# Refining a nanobody against an Algoriphagus HsdR N-terminal domain protein

The target was a type I restriction enzyme HsdR N-terminal domain-containing protein from Algoriphagus.

Target sequence: MTPEEWVRQHWINFLINHHDFPRGLFSLEKGMKYNQLQKRTDLVVFGRDSKPYLLVECKAPAIKIDENTLSQAMVYNTKLNCPNLILSNGLVHVYLEYSIDGGRFVQRKKPPKTP

Starting nanobody sequence: EVQLVESGGGLVQAGDSLRLSCTASGRTSGIKTAAWFRQAPGKEREFVSVIYVKLGIVDYADSVRGRFSISADSAKNTVYLQMNSLKPEDTAVYYCAVTGKWSPEIAIKPSDFDHWGQGTQVTVSS

Modelled complex:
């Protein structure tokens, strides 16, 4: 198991067991297909409306969370249009929420609420 | 060398809006982060809002979230702070600051910024 996958599994466990995300949102057919077929260390959680809700971009702990890694995650999200982003190397976490009024992502101090 | 000039301050009534501008000149190509801070009489300079100019990511102090909006126009080397629903407690000197650094995990502090403007006074009467 790669270091990135360890970070990914940590976020799955945390969101379900400690942040009230329903396990069912991780097992929805669409979300399971994406997460199983996507050969990256990212995690996509779909909302109850079947639209992408949260993208968690997972990096190994040795990878610095900086402008470059964050830019890569935001560019990737242009394909998914998740309103919520987490970029994490397991030690540092960046939480972003899209603001419709401002037309841009706003940094938050906490993971997003359960959908 | 970077020079910053703030403008747009003034005296307004509670509930009014103001738009502050901060224009950068000189060697601006290294700027990655721009922020607004404010200082009320007898208080320390406190964070108001920040923009990471290339990424377009923003953040706000809790006291202004939902009322203030930061934006940037890179073609004009200008950062704006739109201040809506102003309150008397928003009265302060507002400072623009910039740096070539970006740090996602740390609270934004004045010591993180390399260049500062002279400040513009905002006064909100009740």
């Amino acid at each position: 198991m790669t270091p990135e996958e360890w970070v990914r599994q940590h976020w799955i466990n945390f969101l379900i067991n400690h942040h009230d995300f329903p396990r069912g949102l991780f097992s929805l057919e669409k979300g399971m297909k994406y997460n199983q077929l996507q050969k990256r260390t990212d995690l996509v959680v779909f909302g109850r409306d079947s639209k992408p809700y949260l993208l968690v971009e997972c990096k190994a702990p040795a990878i610095k969370i900086d402008e470059n890694t964050l830019s890569q995650a935001m560019v990737y999200n242009t394909k998914l249009n998740c309103p919520n982003l987490i970029l994490s190397n397991g030690l540092v976490h960046v939480y972003l929420e899209y603001s419709i009024d401002g037309g841009r992502f706003v940094q938050r101090k906490k993971p997003p609420k359960t959908p | 060398e970077v020079q910053l000039v703030e403008s747009g301050g003034g005296l307004v009534q509670a509930g009014d809006s103001l738009r502050l501008s901060c224009t950068a000149s000189g060697r601006t190509s290294g700027i990655k982060t721009a922020a607004w801070f404010r200082q009320a009489p007898g208080k320390e300079r406190e964070f108001v809002s920040v923009i990471y100019v290339k990424l377009g990511i923003v953040d706000y102090a809790d006291s202004v979230r939902g009322r203030f909006s930061i934006s940037a126009d890179s073609a004009k080397n200008t950062v704006y702070l739109q201040m809506n629903s102003l309150k008397p407690e928003d009265t302060a000197v507002y400072y623009c600051a910039v740096t070539g650094k970006w740090s996602p995990e740390i609270a934004i502090k004045p010591s993180d910024f390399d260049h500062w403007g002279q400040g513009t006074q905002v006064t909100v009467s009740s």

All structures and outcomes here were computed, so each verdict came from a predicted interface rather than a laboratory measurement.

## 1. Positions 32 and 54

The candidate p.Lys32Ser/p.Lys54Thr ranked worse than the starting nanobody, which remained the reference, meaning the best design so far. Binder Lys32 in CDR1 had formed a salt bridge with target Glu67, which Lys54 in CDR2 also grazed. With both lysines gone, the nanobody could not be placed reliably. Removing two positive charges beside one acidic residue may have been too much.

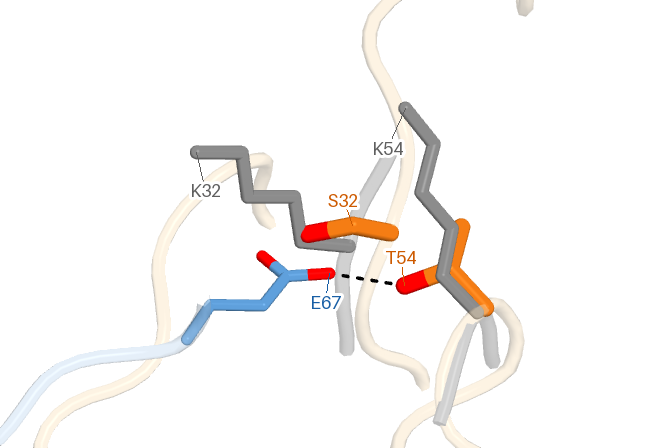
Replacements p.Lys32Ser/p.Lys54Thr beside target Glu67, with old side chains in gray, new ones in orange and the target in blue. In every panel, a dashed line is a polar contact in that particular model; the text counts only contacts that most of the models share.

## 2. Positions 54 and 55

With p.Lys54Ser/p.Leu55Tyr the ranking hardly moved, and the reference was kept. Binder Leu55 had rested against target Glu67, Leu70 and Ser71. Tyrosine covered Leu70, Ser71 and Met74 of that helix and hydrogen-bonded to Ser71, while binder Ser54 made no lasting contact. The aromatic ring appeared to be a fair substitute for leucine here.

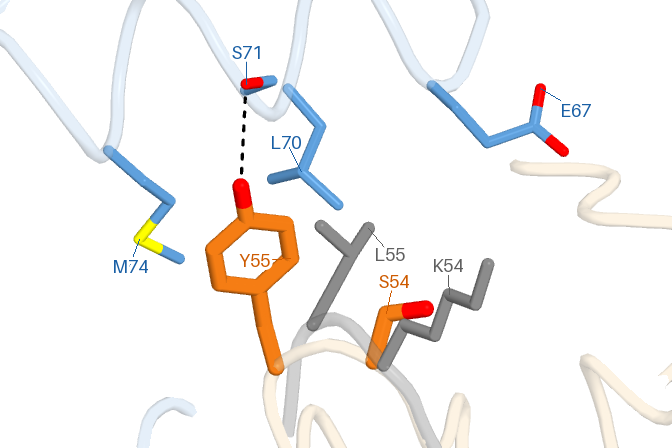
Replacements p.Lys54Ser/p.Leu55Tyr with target Glu67, Leu70, Ser71 and Met74.

## 3. Positions 51 and 58

The pair p.Ile51Leu/p.Val58Tyr was expected to hurt badly and was dropped. Binder Val58 had lain against target Arg104 and Val106, its backbone hydrogen-bonded to those of Phe105 and Gln107, as neighboring β-strands are. Binder Ile51 had only brushed target Arg104. The candidate gave no trustworthy complex; a bulky ring may have disturbed the strand pairing, though neither replacement was tested alone.

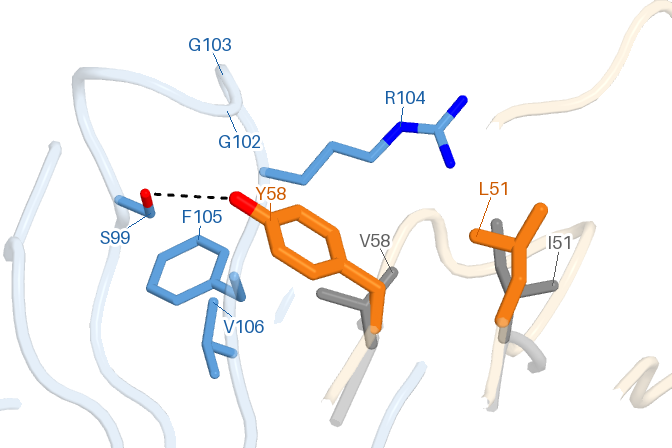
Replacements p.Ile51Leu/p.Val58Tyr near target Arg104, Phe105 and Val106.

## 4. Positions 51 and 55

The candidate p.Ile51Glu/p.Leu55Lys ranked lower and was set aside. It put a negative charge near target Arg104 and a positive one where binder Leu55 had met the target helix. Its placement was too uncertain to read contacts from, but lysine was plausibly a poor partner for the nonpolar target Leu70.

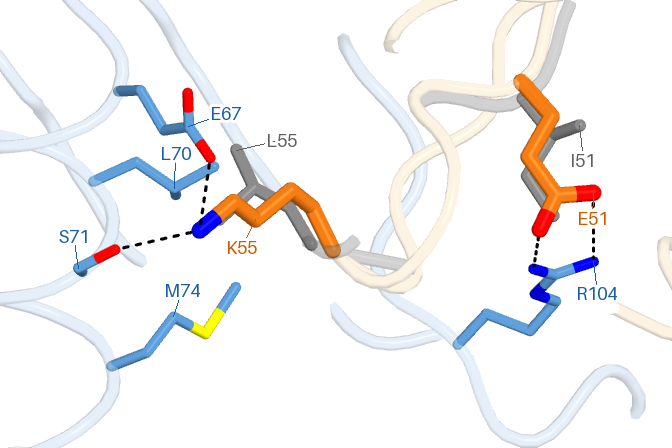
Replacements p.Ile51Glu/p.Leu55Lys with target Glu67, Leu70, Ser71, Met74 and Arg104.

## 5. Positions 33 and 52

The replacements p.Thr33Ser/p.Tyr52His ranked far better, and this candidate became the reference. Binder position 33 had no consistent target contact before or after, and His52 skimmed target Gln107 just as tyrosine had. Binder Ile106 in CDR3 newly settled against Gln107, but the contacts did not explain so large a gain.

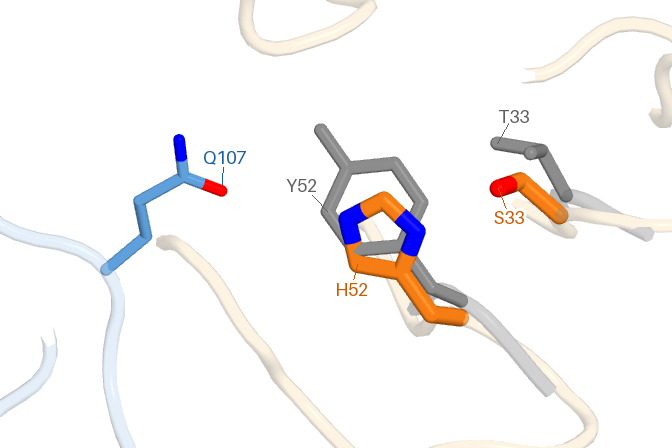
Replacements p.Thr33Ser/p.Tyr52His with target Gln107.

## 6. Positions 58 and 102

A much lower ranking followed p.Val58Leu/p.Trp102Lys, so neither was kept. Binder Leu58 preserved the backbone pairing with target Phe105 and Gln107. In CDR3, however, Trp102 had covered target Asp66, Glu67 and Leu70, whereas lysine scarcely reached the two acids. Binder Pro104 also lost its contacts with target Val92 and Gln107. Loss of the broad indole ring seemed the likelier cause, and a new salt bridge from binder Asp62 to target Lys109 did not compensate.

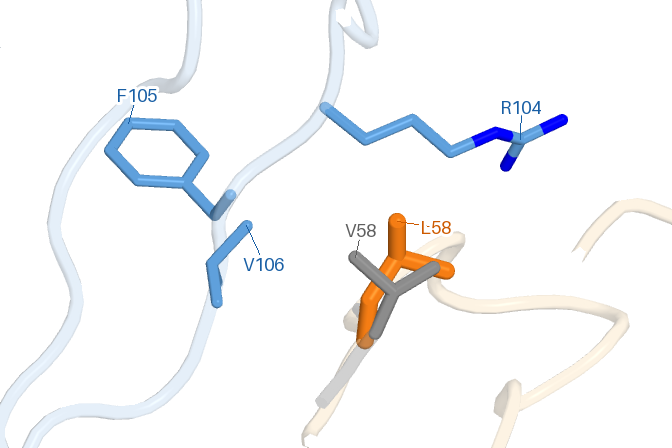
Replacement p.Val58Leu beside target Arg104, Phe105 and Val106.

## 7. Positions 51 and 55

The combination p.Ile51Glu/p.Leu55Asn ranked far worse and was discarded. Binder Glu51 gained a salt bridge with target Arg104. Meanwhile, Asn55 made only glancing contact with target Glu67, Leu70, Ser71 and Met74, against which leucine had sat closely. This suggested that nonpolar coverage of the helix was worth more than an added charge pair, although Glu51 may have carried its own cost.

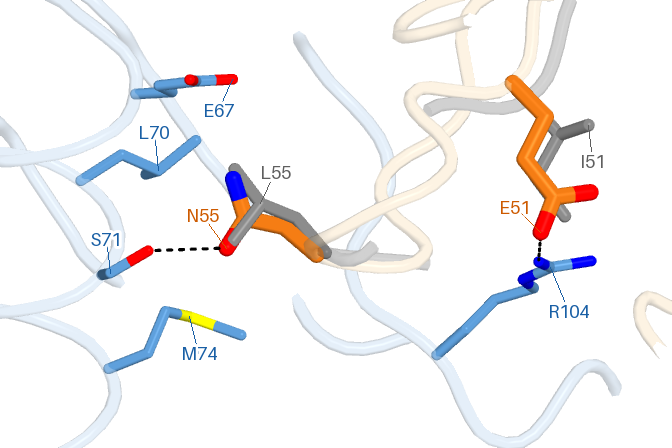
Replacements p.Ile51Glu/p.Leu55Asn with target Glu67, Leu70, Ser71, Met74 and Arg104.

## 8. Positions 51 and 56

Introducing p.Ile51His/p.Gly56Glu was expected to hurt, and the reference stood. Binder His51 hydrogen-bonded to target Arg104, while Glu56, like the glycine before it, only grazed target Arg104 and Phe105. Further contacts appeared elsewhere, so the interface offered no clear reason for the decline. Glycine can adopt backbone angles that strain other residues, and the CDR2 turn may have needed that freedom.

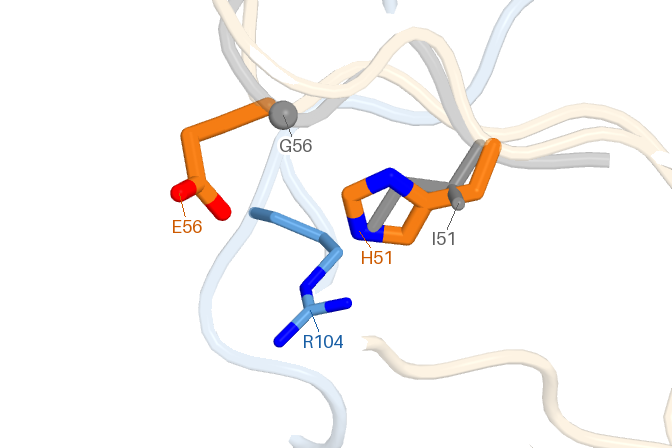
Replacements p.Ile51His/p.Gly56Glu near target Arg104.

## 9. Positions 55 and 59

The candidate p.Leu55Val/p.Asp59Gly ranked far lower and was not carried forward. Of the target helix residues that binder Leu55 had covered, valine retained Ser71 but not Glu67, Leu70 or Met74. Binder Gly59 lost the aspartate's faint contact with target Gln107. Position 55 appeared to need reach as well as nonpolar character, though the glycine could also have loosened its strand.

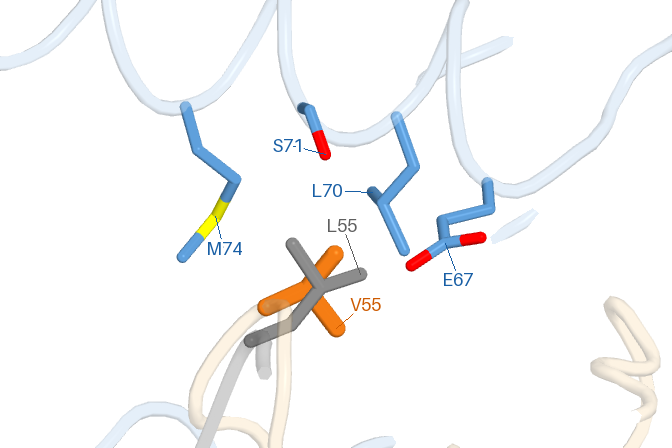
Replacement p.Leu55Val facing target Glu67, Leu70, Ser71 and Met74.

## 10. Positions 32 and 52

Together, p.Lys32Ser/p.His52Tyr were expected to hurt severely, leaving the reference in place. Binder Ser32 gave up the salt bridge with target Glu67, while the restored Tyr52 leaned on that glutamate and hydrogen-bonded to it. The decline could have reflected the lost charge, the partial reversal of candidate 5, or both.

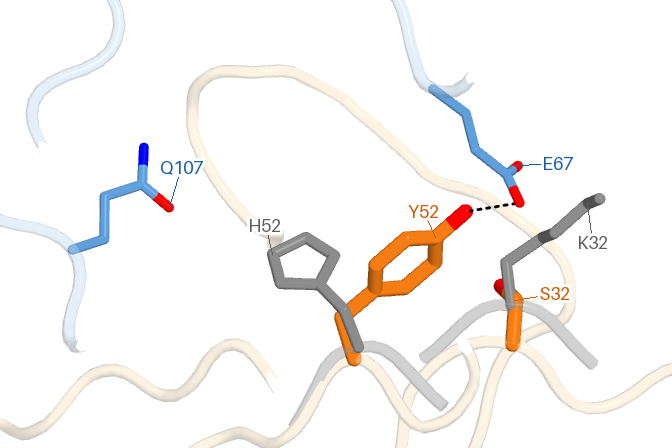
Replacements p.Lys32Ser/p.His52Tyr with target Glu67 and Gln107.

## 11. Positions 54 and 108

The pair p.Lys54Arg/p.Ile108Thr ranked higher and became the reference. Where binder Lys54 had merely brushed target Glu67, arginine hydrogen-bonded to target Asn68, and binder Ile57 gained contact with target Gln107. Binder position 108 had no stable target contact in either form. Arginine's long reach and several hydrogen-bond donors may have suited this polar end of the helix, but its share of the gain was not isolated.

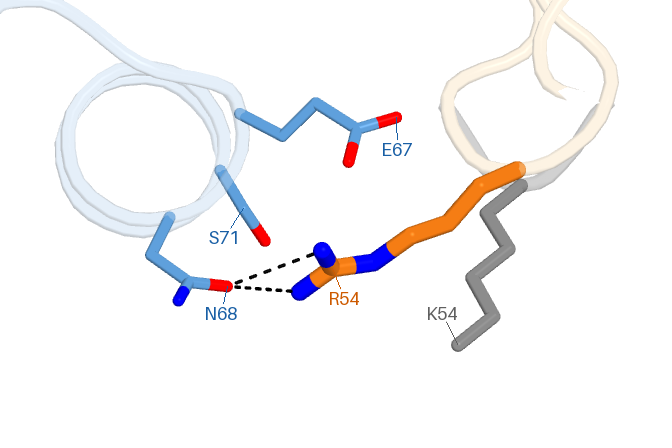
Replacement p.Lys54Arg beside target Glu67, Asn68 and Ser71.

## 12. Positions 105 and 106

The outcome of p.Glu105Met/p.Ile106Arg was neutral, and neither was adopted. Binder position 105 stayed at the fringe of target Gln107. Binder Arg106 kept isoleucine's contact with Gln107 and extended to target Lys109, bringing two positive charges close. Added contact and repulsion may have canceled out, amid other gains and losses across the interface.

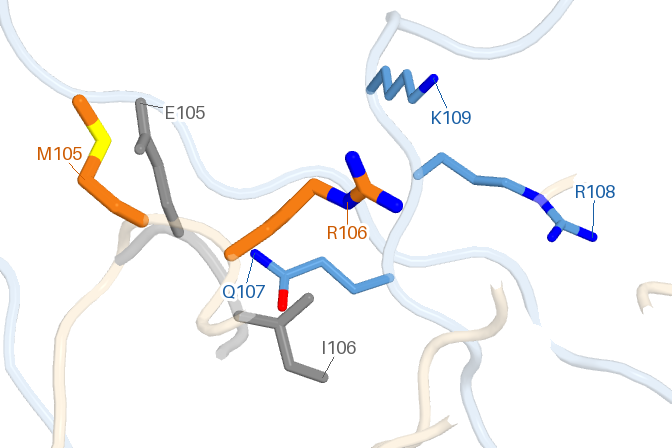
Replacements p.Glu105Met/p.Ile106Arg with target Gln107, Arg108 and Lys109.

## 13. Positions 52 and 114

The replacements p.His52Arg/p.Asp114Glu were expected to help, and both entered the reference. In the preceding reference, binder His52 had lain against target Glu67 and hydrogen-bonded to it; arginine bonded to target Gln107 instead. Binder Pro104 also gained contact with target Ile65. Since binder position 114 made no persistent contact either way, Arg52 was the more plausible contributor, perhaps by securing the target strand.

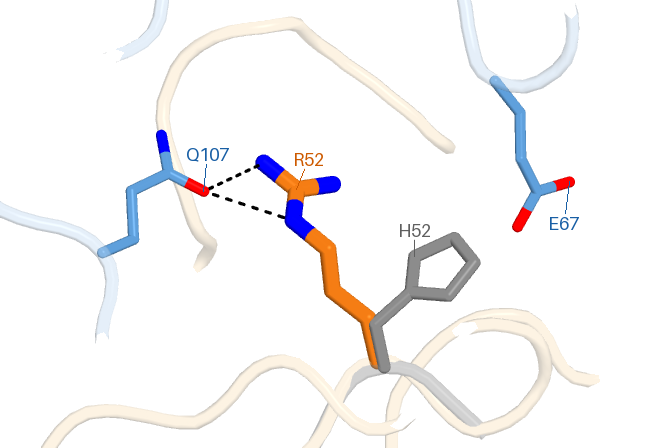
Replacement p.His52Arg with target Glu67 and Gln107.

## 14. Positions 57 and 104

With p.Ile57Tyr/p.Pro104Leu, the nanobody ranked far worse, and the reference was retained. Binder Ile57 had nestled among target Leu70, Met74, Leu96, Phe105 and Gln107. Binder Pro104 had touched target Ile65 and Val92, with a backbone hydrogen bond to Gln107. No dependable arrangement emerged for the candidate. Tyrosine may have overfilled a largely nonpolar hollow, or losing proline may have relaxed CDR3.

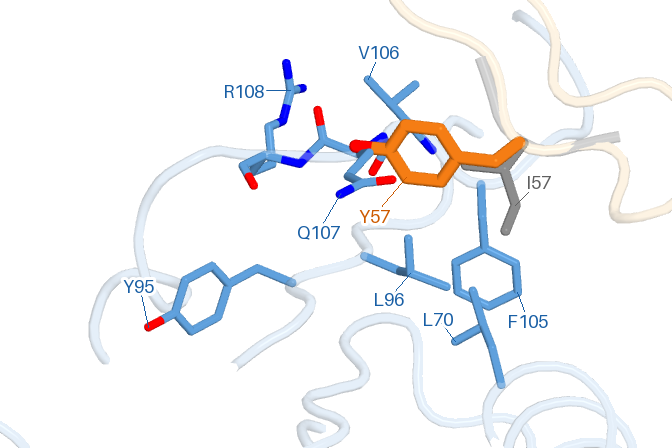
Replacement p.Ile57Tyr, laid onto the earlier design's pose, among target Leu70, Leu96, Phe105 and Gln107.

## 15. Positions 55 and 102

The candidate p.Leu55Tyr/p.Trp102Leu ranked much lower and was rejected. Binder Leu55 had covered target Leu70, Ser71 and Met74, and binder Trp102 had spanned target Ile65, Asp66 and Glu67. The new complex was too uncertain to interpret. Because Tyr55 had been tolerated in candidate 2, suspicion fell on position 102, where leucine, although nonpolar, offered much less surface than tryptophan.

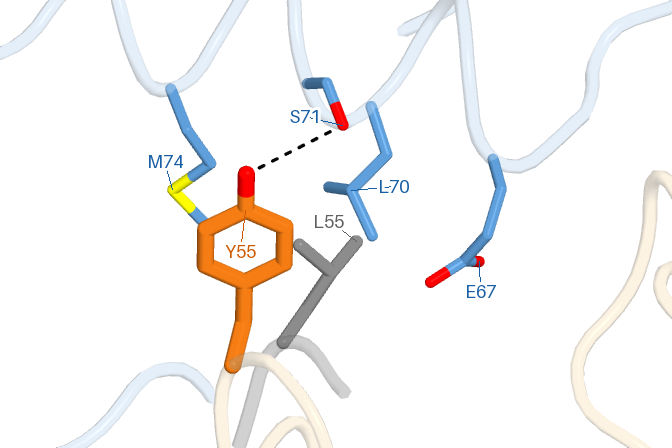
Replacement p.Leu55Tyr near target Glu67, Leu70, Ser71 and Met74.

## 16. Positions 51 and 105

The ranking was essentially unchanged by p.Ile51Val/p.Glu105Gly, so the reference stayed. Before and after, binder position 51 only skimmed target Arg104, and binder position 105 did the same at target Gln107. Shortening these peripheral side chains apparently removed little that the interface used.

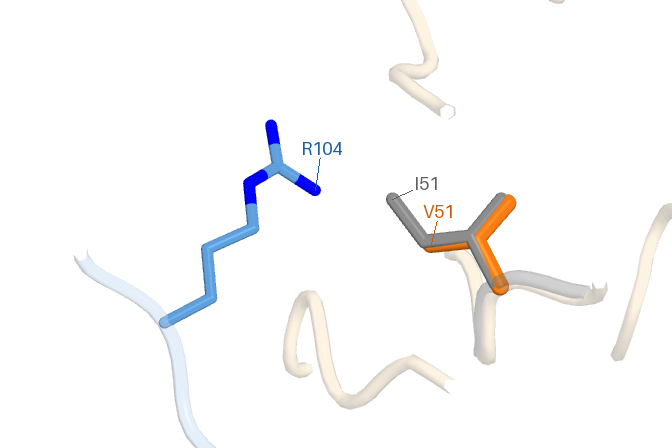
Replacement p.Ile51Val beside target Arg104.

## 17. Positions 57 and 106

The pair p.Ile57Val/p.Ile106Val ranked about level with the reference and did not displace it. Binder Val57 held on to target Met74, Leu96 and Gln107 but lost Leu70 and Phe105, while binder Val106 drew back from target Gln107. Binder Trp102 picked up target Leu70, possibly offsetting the loss. The hollow thus seemed to accept a slightly smaller branched side chain.

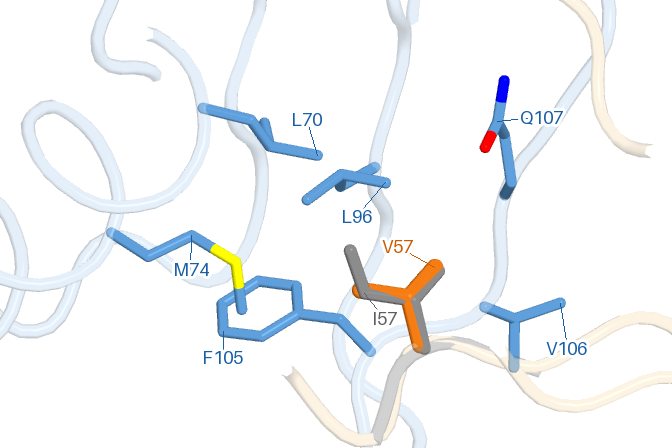
Replacement p.Ile57Val among target Leu70, Met74, Leu96, Phe105 and Gln107.

## 18. Positions 32 and 54

Little difference was expected from p.Lys32Ser/p.Arg54Lys, and the reference was kept. Binder Ser32 lost its salt bridge to target Glu67. Binder Lys54 lost the hydrogen bond to target Asn68 but maintained arginine's salt bridge to Glu67. Neither lost contact therefore appeared essential here, perhaps because one well-placed positive partner for Glu67 sufficed.

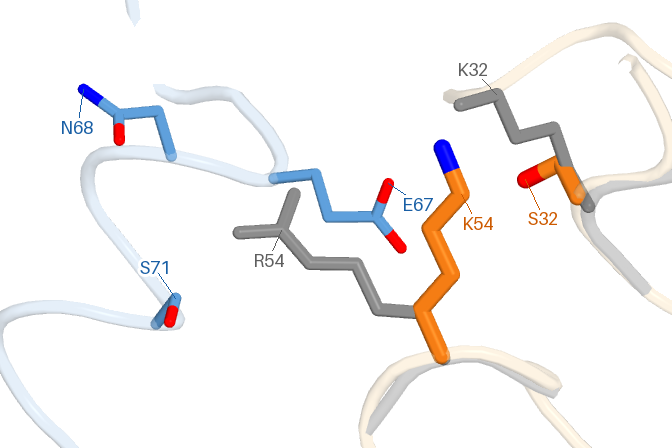
Replacements p.Lys32Ser/p.Arg54Lys with target Glu67, Asn68 and Ser71.

## The final design and what the predictions favored

Candidate 13 was the best design overall. It carried p.Thr33Ser/p.Tyr52Arg/p.Lys54Arg/p.Ile108Thr/p.Asp114Glu, ranked far better than the starting nanobody and had a confidently predicted interface.

Final nanobody sequence: EVQLVESGGGLVQAGDSLRLSCTASGRTSGIKSAAWFRQAPGKEREFVSVIRVRLGIVDYADSVRGRFSISADSAKNTVYLQMNSLKPEDTAVYYCAVTGKWSPEIATKPSDFEHWGQGTQVTVSS

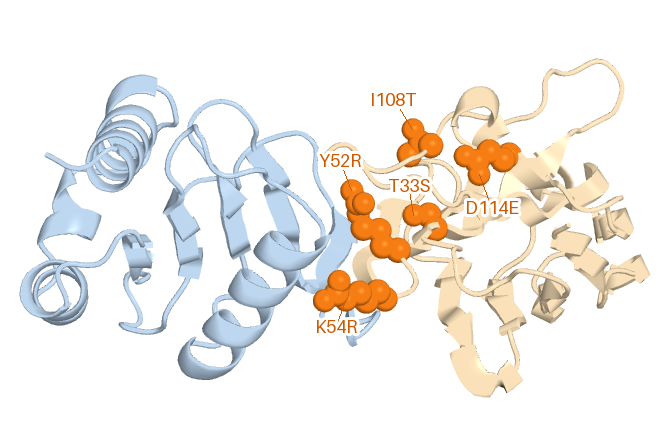
The whole final complex, with the target in pale blue, the binder in pale orange and side chains that differ from the start as orange spheres.

The predictions favored a nonpolar CDR2 core. Binder position 55 suited leucine or, in one candidate, tyrosine, both able to reach target Leu70 and Met74. Binder position 57 suited isoleucine or valine against target Met74 and Leu96, and binder Val58 paired its backbone with target Phe105 and Gln107. In CDR3, Trp102 and Pro104 covered the area around target Ile65.

Gains came from paired replacements outside that core. The favored binder rim had Arg52 hydrogen-bonding to target Gln107 and at least one positive side chain, at 32 or 54, bridging to target Glu67. Binder positions 105 and 106 tolerated varied replacements.

The predictions argued against short or strongly polar residues at binder position 55, tyrosine at 57 or 58, and giving up Gly56, Trp102 or Pro104, though each warning rested on paired replacements. Above all, they favored preserving nonpolar contact, since new salt bridges did not rescue candidates that had lost it.